The target is the 3'-5' exonuclease domain of exosome complex component 10 homolog from Caenorhabditis elegans.

Target sequence: TMIDTKEKLEALTKTLNSVKEFAVDLEHHQMRSYLGLTCLIQISTRDEDFIIDPFPIWDHVGMLNEPFANPRILKVFHGSDSDVLWLQRDYGVHVVNLFDTYVAMKKLKYPKFSLAYLTLRFADVVLDKQYQLADWRARPLRNAMINYAREDTHYLLYSYDMLREQL

Starting minibinder: QSPREMIEALLWFARRIRGALEAAGNGGSPFLRAYANRAMRIFEEFVRRDGTEEERREIDAIRAYIAEMERLMRQ

Structure prediction before any mutation:
């Protein structure tokens, strides 16, 4: 589901406040002189996938702080260091109660730490790598790009379940 | 990443930022304005060096728009 209006963002926020955990990822464009320019936010619950275009609703994205900063709700990321800083920097969204699957894989000494490896290892899904370096500026996003963006977070909660059992 | 592809990316962000500021009204939040200012510093570095004259004019127009929005917020 694409989130590009205030009303859709309000509905998403209500959904996120009602779950025990959700997965998060950000897309960005990396520039030489500065840390990345965020351009897309992906969120998955156990039941639904959401893609947020922040530009038409930038000043409303901060409403996500309620579920993100709620210590009773777990946020799952894969490689969270930059994403957490960018959420705070660009939208005023603070993350409390976080599990980072990249960090977990390093601690468990897996041979690889990429999202693609994790997703194949635990969910038996080969991520479509043709969009890994795709132009995420496209608007409207083509359906294939939407499906790829969904997959970044779609399987992450299941991967979290598998990694959690090993810790 | 060719210089052409980089400049196209920079123009895309500049146009999206202008759209975000217009949608926000009242000059946007401090978060949006900070994002815009960071982005425009990057754009100046690359487009001034490698952009066409038309591309430089477009970036300058967007910078002027951002500056005008900031001025209005101080009133």
């Amino acid at each position: 589901t694409m989130i590009d209006t205030k009303e859709k963002l309000e509905a998403l926020t209500k959904t996120l406040n009602s779950v025990k955990e959700f997965a998060v990822d950000l897309e960005h464009h990396q520039m030489r002189s500065y840390l990345g320019l965020t351009c897309l936010i992906q969120i998955s619950t156990r039941d639904e996938d959401f893609i947020i275009d922040p530009f038409p609703i930038w000043d409303h994205v901060g409403m996500l702080n309620e579920p993100f900063a709620n210590p009773r709700i777990l946020k799952v990321f894969h490689g969270s260091d930059s994403d957490v800083l960018w959420l705070q920097r660009d939208y005023g969204v603070h993350v409390v109660n976080l599990f980072d699957t990249y960090v977990a894989m390093k601690k468990l000494k897996y041979p690889k730490f990429s999202l693609a490896y994790l997703t194949l290892r635990f969910a038996d899904v080969v991520l479509d790598k043709q969009y890994q370096l795709a132009d995420w500026r496209a608007r409207p996003l083509r359906n294939a790009m939407i499906n790829y963006a969904r997959e970044d977070t779609h399987y992450l909660l299941y991967s979290y379940d598998m990694l959690r059992e090993q810790l | 990443q060719s210089p052409r592809e980089m400049i196209e990316a920079l123009l895309w962000f500049a146009r999206r930022i202008r759209g975000a500021l217009e949608a926000a009204g009242n000059g946007g939040s401090p978060f949006l304005r900070a994002y815009a200012n960071r982005a425009m510093r990057i754009f100046e570095e690359f487009v001034r060096r490698d952009g066409t004259e038309e591309e430089r004019r477009e970036i300058d127009a967007i910078r002027a728009y951002i500056a005008e929005m900031e001025r209005l917020m101080r009133q």

All structures and outcomes here are computed predictions, and real binding may differ.

Consider changing binder methionine 6 to glutamate, alanine 20 to serine and isoleucine 42 to methionine. Predicted affinity falls far below that of the starting design, the initial baseline. The old side chains rest against target Met31 and Phe55, but the candidate has no reliable placement, so the cause is unclear.

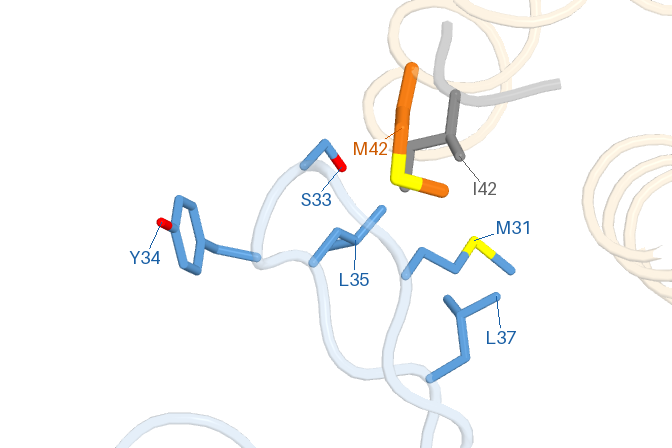
Isoleucine 42 to methionine near target Met31 and Leu37, with the old side chain gray, the new one orange and target residues blue. These views use one predicted model apiece and draw its polar contacts as dashes; the text counts only contacts that most of the models share.

With glutamate 8 changed to arginine, the complex is predicted to be about as tight as the baseline. A backbone hydrogen bond to target Arg137 gives way to a glancing contact with Ala138, and reversing the charge seems to matter little.

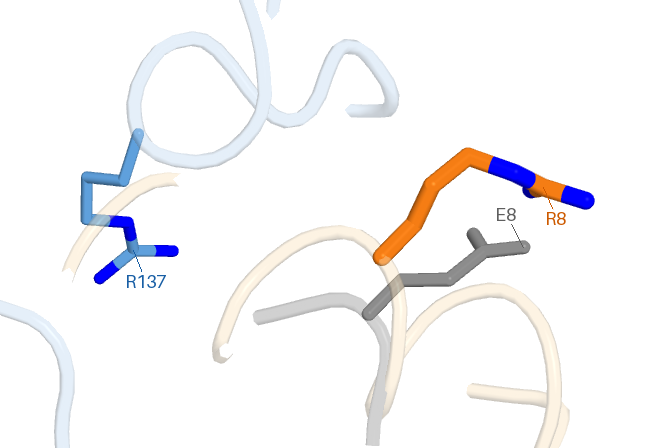
Glutamate 8 to arginine, beside target Arg137.

In silico, methionine 6 to glutamate with methionine 69 to isoleucine leaves affinity on par with the baseline. Binder positions 6 and 13 lose their packing against target Met31, which appears dispensable. Position 69, in the third helix, makes no lasting contact either way.

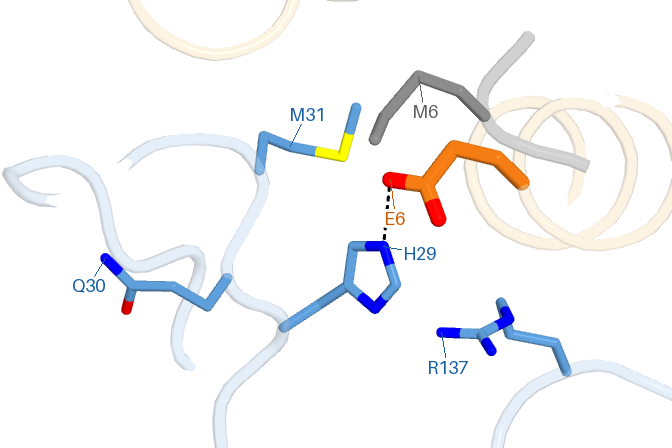
Methionine 6 to glutamate, near target His29 and Met31.

Swap serine 29 to histidine and tyrosine 35 to glutamine, and predicted binding ends up far weaker. Binder Ser29 hydrogen bonds to target Asp59, while Tyr35 lies against target Leu37, Phe55 and Trp58. Histidine may crowd the first site, and glutamine lacks a ring for the second, but no dependable complex emerges to separate these possibilities.

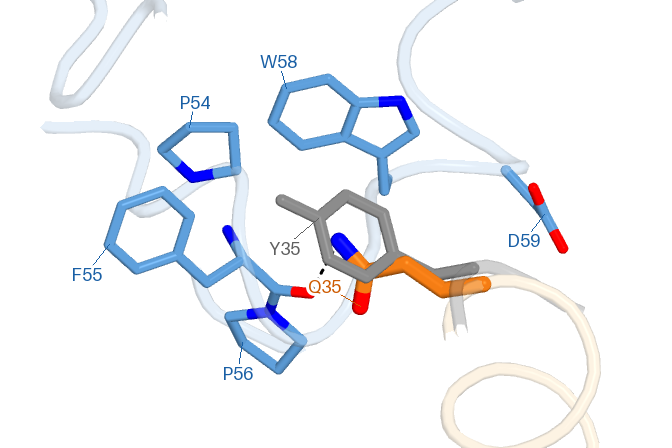
Tyrosine 35 to glutamine, with the binders superimposed, near target Phe55, Trp58 and Asp59.

Consider glutamate 8 to arginine together with isoleucine 42 to methionine. Predicted affinity rises slightly, and this becomes the baseline. Where Ile42 touches only target Met31, the longer, flexible methionine also reaches Leu35 and Leu37. Since the arginine is neutral alone, this broader hydrophobic contact probably supplies the gain.

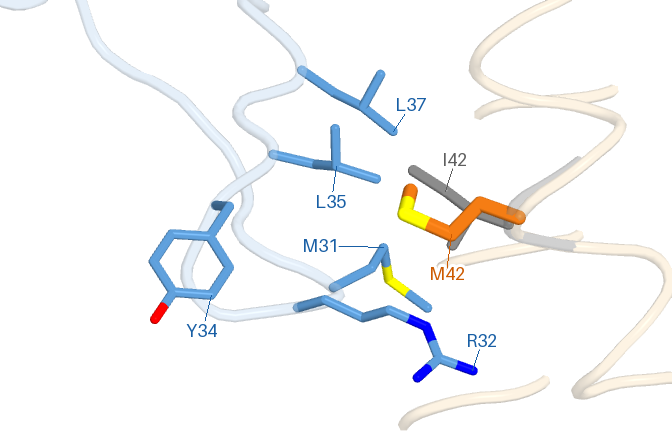
Isoleucine 42 to methionine, beside target Met31, Leu35 and Leu37.

The modelled complex with tryptophan 12 to phenylalanine, phenylalanine 31 to asparagine and methionine 42 to isoleucine is far less tight than the baseline. Binder Trp12 normally covers target Phe55 and Arg137, and Phe31 meets target Tyr91. Reducing several packing surfaces together may be too costly, although the candidate's position is too uncertain to tell.

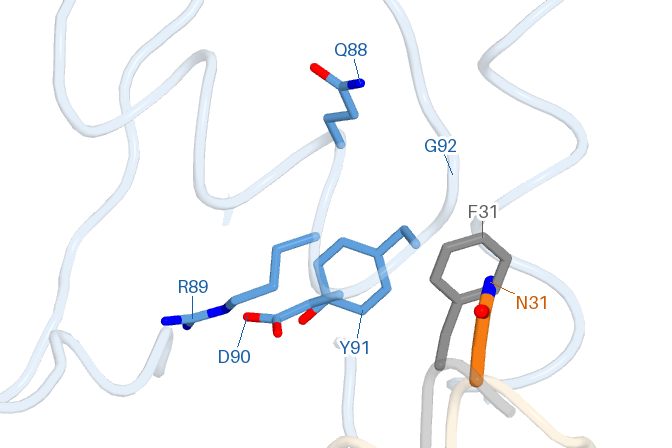
Phenylalanine 31 to asparagine, near target Asp90, Tyr91 and Gly92.

In silico, phenylalanine 13 to leucine sends affinity well below the baseline. Leucine keeps contact with target Leu37, Phe55 and Arg137 but misses His29 and Cys39, and binder Trp12 comes away from target Phe55. This single substitution suggests that hydrophobicity is insufficient here without the reach and flat face of a ring.

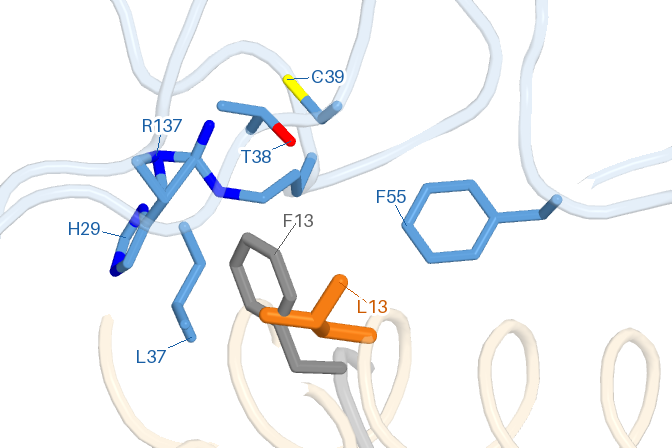
Phenylalanine 13 to leucine, among target His29, Leu37, Cys39 and Phe55.

Swap arginine 4 to methionine and the design is predicted to bind more strongly, becoming the baseline. Neither residue holds a target contact, and binder Phe43 loses its packing on target Leu37, so the contacts do not explain the gain.

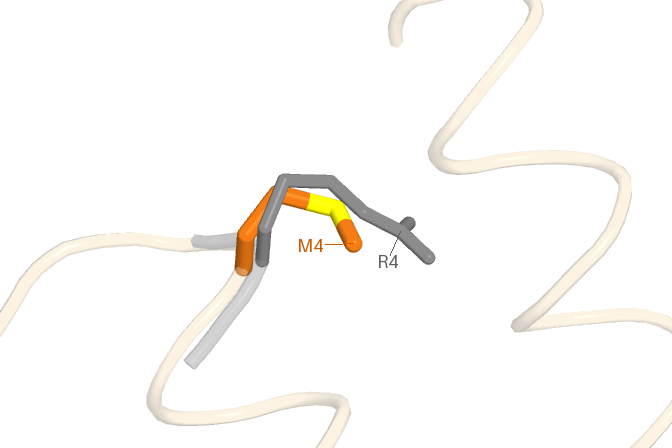
Arginine 4 to methionine, with no target residue close enough to draw.

Consider methionine 6 to glutamate, alanine 20 to serine and alanine 39 to phenylalanine. Computed affinity is slightly raised, and all three carry forward. Binder Glu6 hydrogen bonds to target His29 while still touching Met31, and binder Ser20 replaces packing on target Phe55 with a hydrogen bond to its backbone. The new Phe39 only grazes target Leu37, which alanine packed against. No substitution can be credited separately. The baseline now contains every substitution from the first candidate, so their effect evidently depends on the surrounding sequence.

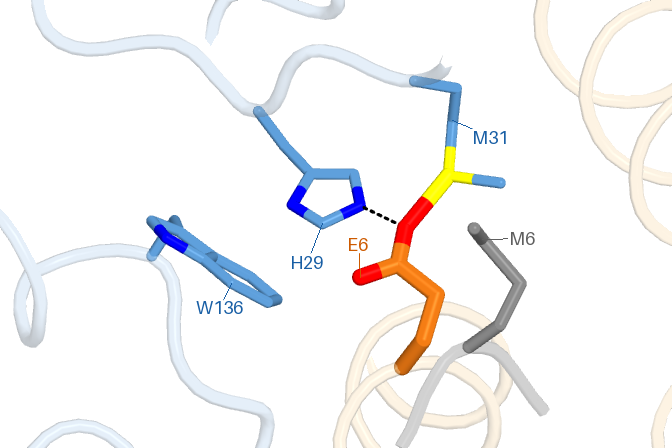
Methionine 6 to glutamate, near target His29, Met31 and Trp136.

With alanine 9 to arginine and tyrosine 35 to phenylalanine, the complex is expected to be much looser than the baseline. Arginine may not fit where binder Ala9 meets target His29, and phenylalanine lacks the hydroxyl that bonds to the backbone of target Thr38. Without a credible bound arrangement, either remains a suspect.

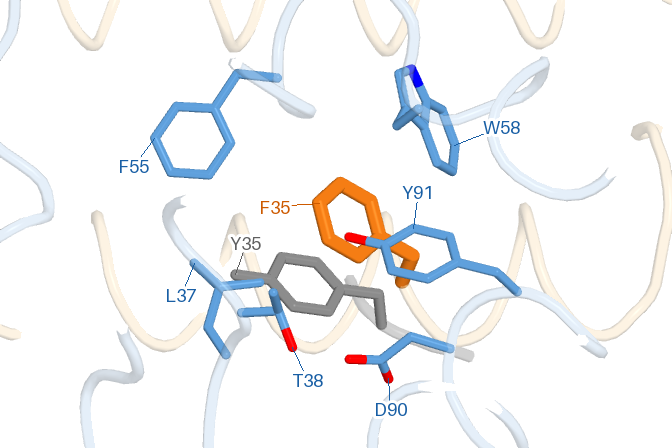
Tyrosine 35 to phenylalanine, among target Leu37, Thr38, Phe55 and Trp58.

In silico, serine 20 to alanine with phenylalanine 31 to leucine roughly matches the baseline's affinity. Alanine trades the hydrogen bond for packing on target Phe55. Leucine retains target Asp90 and Tyr91 while losing Gly92, suggesting that an aliphatic side chain can serve at this site. The baseline stays.

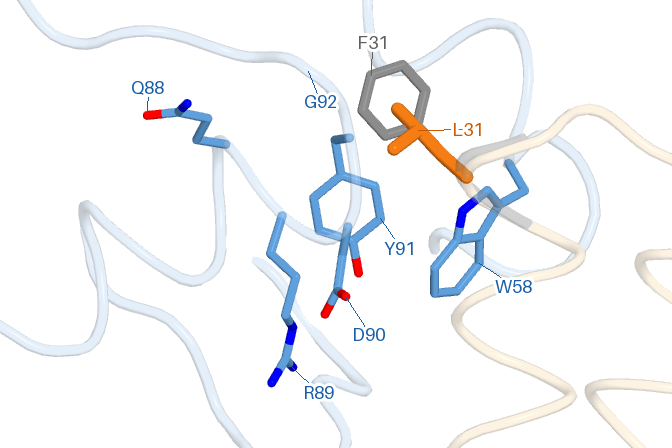
Phenylalanine 31 to leucine, beside target Asp90, Tyr91 and Gly92.

Swap tryptophan 12 to isoleucine and leucine 32 to phenylalanine, and the result is a far weaker predicted binder. Isoleucine leaves target Cys39 and Phe55 for Asp135 and Arg137, while the new Phe32 touches target Phe55 as well as Trp58. Losing the broad indole ring is a plausible cause, but so is crowding at position 32, since nearby binder Ser29 loses its backbone hydrogen bond to target Asp59.

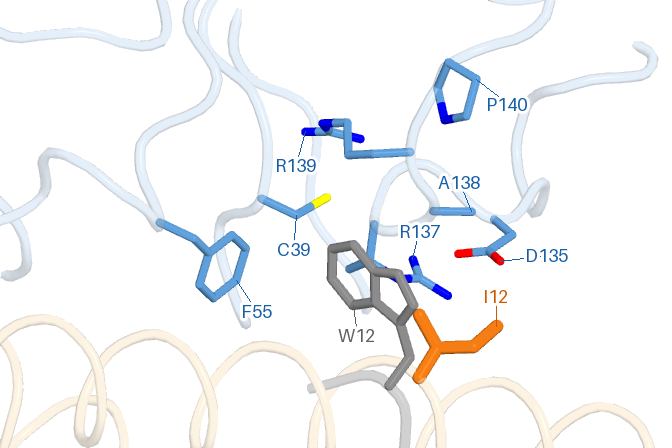
Tryptophan 12 to isoleucine, near target Cys39, Phe55, Asp135 and Arg137.

Consider serine 20 to alanine alone. Predicted affinity is essentially unchanged, and serine stays. Packing on target Phe55 again replaces the bond to its backbone, while binder Glu6 gains a salt bridge with target Arg32. Either small residue appears adequate at position 20.

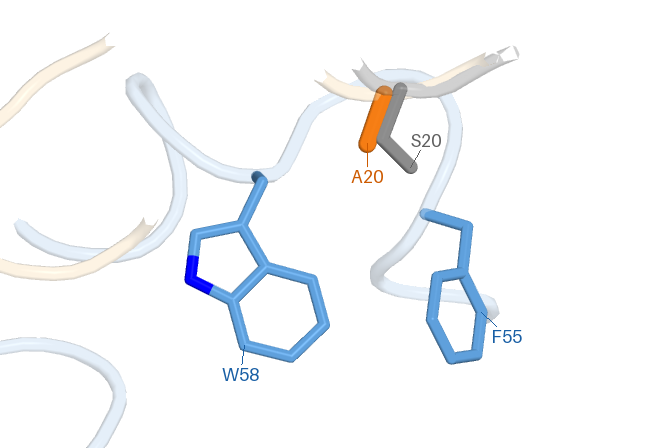
Serine 20 to alanine, beside target Phe55 and Trp58.

The complex carrying arginine 57 to alanine and aspartate 60 to glutamate is modelled as slightly tighter, and both enter the baseline. These third-helix positions have no stable target contact before or after. Binder Met42 shifts from target Leu35 to Tyr34, which binder Glu45 now also touches, so any benefit is probably indirect.

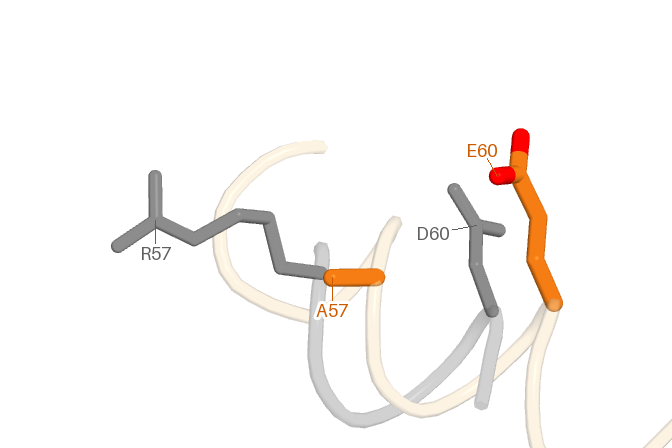
Arginine 57 to alanine and aspartate 60 to glutamate, with no target residue close enough to draw.

In silico, affinity declines from the baseline with alanine 24 to serine, methionine 42 to isoleucine and isoleucine 62 to threonine. The serine gains a hydrogen bond to target Asp59, but position 42 exchanges target Met31 and Tyr34 for Ser33 while keeping Leu37. That fits the earlier preference for methionine, though the threonine, away from the interface, could also unsettle the binder's fold.

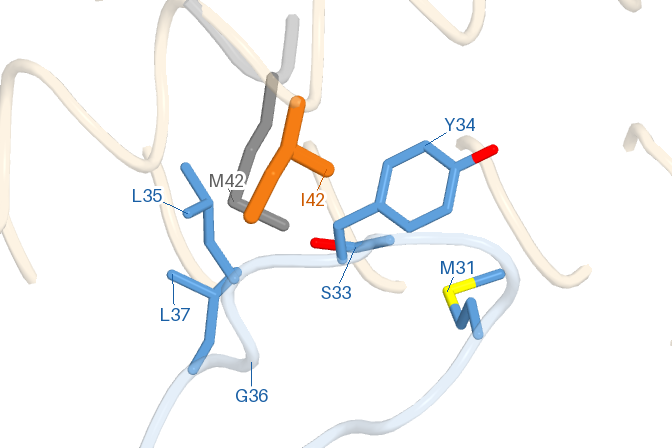
Methionine 42 to isoleucine, near target Met31, Ser33, Tyr34 and Leu37.

Swap tryptophan 12 to phenylalanine and phenylalanine 13 to tyrosine, and the candidate is expected to bind much like the baseline, which is retained. Position 12 keeps target Phe55 and Arg139 but loses its hydrogen bond to the Arg137 backbone. The tyrosine preserves the contacts with target His29 and Cys39 that leucine misses, and bonds to the backbone of Leu37. Keeping both positions aromatic seems sufficient, perhaps with the new bond offsetting the lost one.

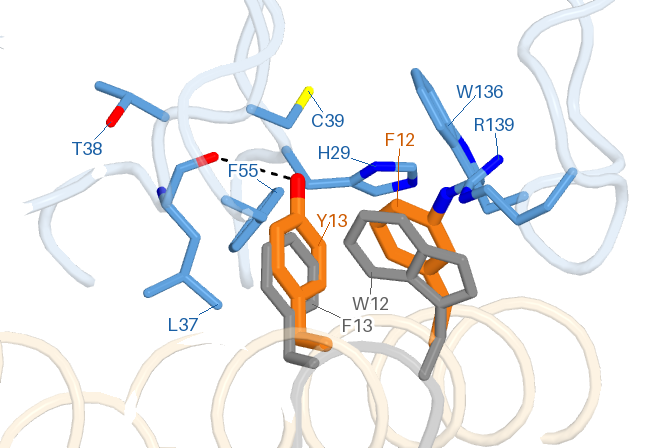
Tryptophan 12 to phenylalanine and phenylalanine 13 to tyrosine, among target His29, Leu37, Phe55 and Arg139.

Consider methionine 42 to isoleucine with arginine 49 to glutamate. Predicted affinity is sharply lowered relative to the baseline. Binder Arg49 sits near the like-charged target Arg32, yet also hydrogen bonds to Ser33, and glutamate holds on to neither. Isoleucine still meets target Met31 and Leu37, but the whole binder shifts, and its Trp12 loses the bond to target Arg137. Either substitution could drive that movement.

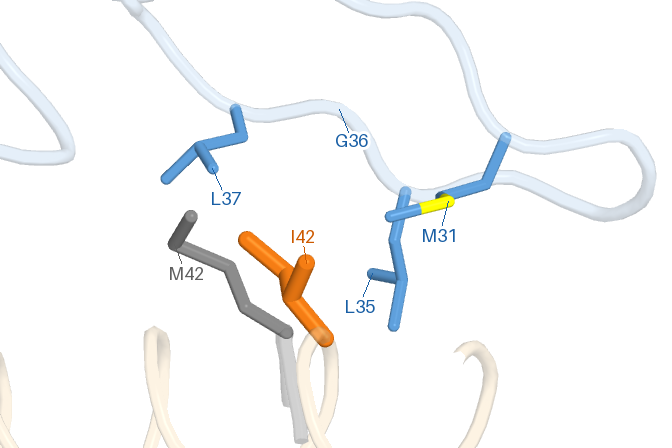
Methionine 42 to isoleucine, with the binders superimposed, near target Met31, Leu35 and Leu37.

With phenylalanine 31 changed to serine, the predicted complex is less tight than the baseline. Serine hydrogen bonds to the backbone of target Asp90 but gives up the ring's packing across Asp90, Tyr91 and Gly92. Binder Ser29 and Leu32 also lose contacts with target Asp59. A small polar residue apparently cannot replace nonpolar bulk here.

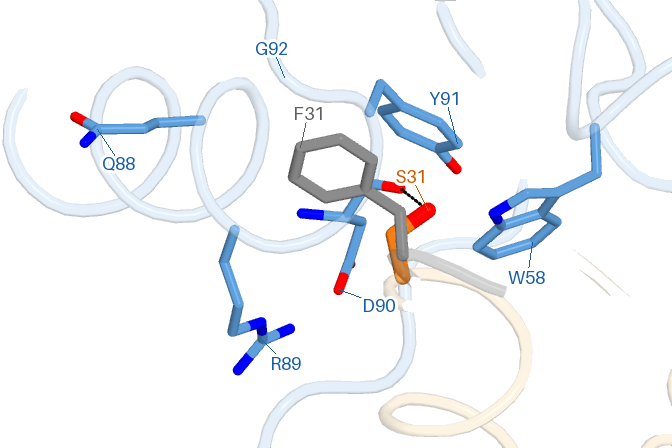
Phenylalanine 31 to serine, beside target Asp90, Tyr91 and Gly92.

The best design is the baseline carrying Met4, Glu6, Arg8, Ser20, Phe39, Met42, Ala57 and Glu60, and it is predicted to bind far better than the starting minibinder.

Final sequence: QSPMEEIRALLWFARRIRGSLEAAGNGGSPFLRAYANRFMRMFEEFVRRDGTEEERAEIEAIRAYIAEMERLMRQ

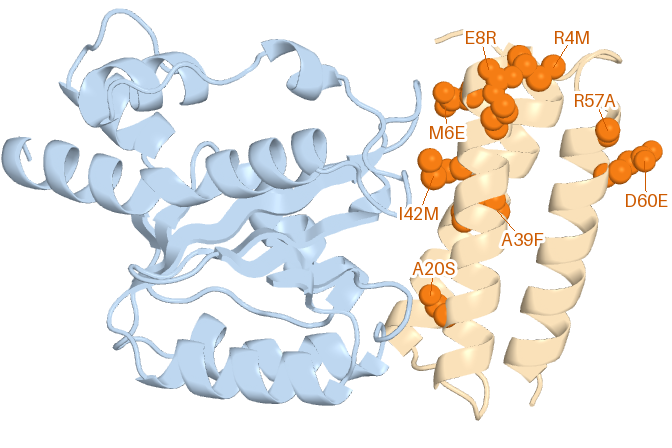
The final complex, with the target pale blue, the binder pale orange and side chains that differ from the start as orange spheres.

The predictions favor a binder that covers the hydrophobic surface around target Leu37, Cys39, Phe55 and Trp58 with aromatic rings. Binder positions 12 and 13 do this as tryptophan and phenylalanine, or comparably as phenylalanine and tyrosine. Binder Tyr35 adds a ring and a hydrogen bond to the target Thr38 backbone. Position 31 favors a sizeable nonpolar residue, phenylalanine or leucine, against target Asp90 and Tyr91, while position 42 favors methionine spanning target Met31, Tyr34 and Leu37. Position 20 accepts alanine or serine.

Around this core, the favored model keeps binder Ala9 against target His29, binder Ser29 bonded to target Asp59, and binder Arg49 bonded to target Ser33. Like Tyr35, these are changed only in combinations, so their individual importance is uncertain. Salt bridges from binder Arg16 and Arg38 to target Asp53 and Asp90, respectively, are present but untested. Binder Met4 is favored for reasons the interface does not reveal. The clearest substitutions to avoid, by prediction, are leucine at 13 and serine at 31, and combinations that remove the ring at 12 or return isoleucine to 42 also fare poorly.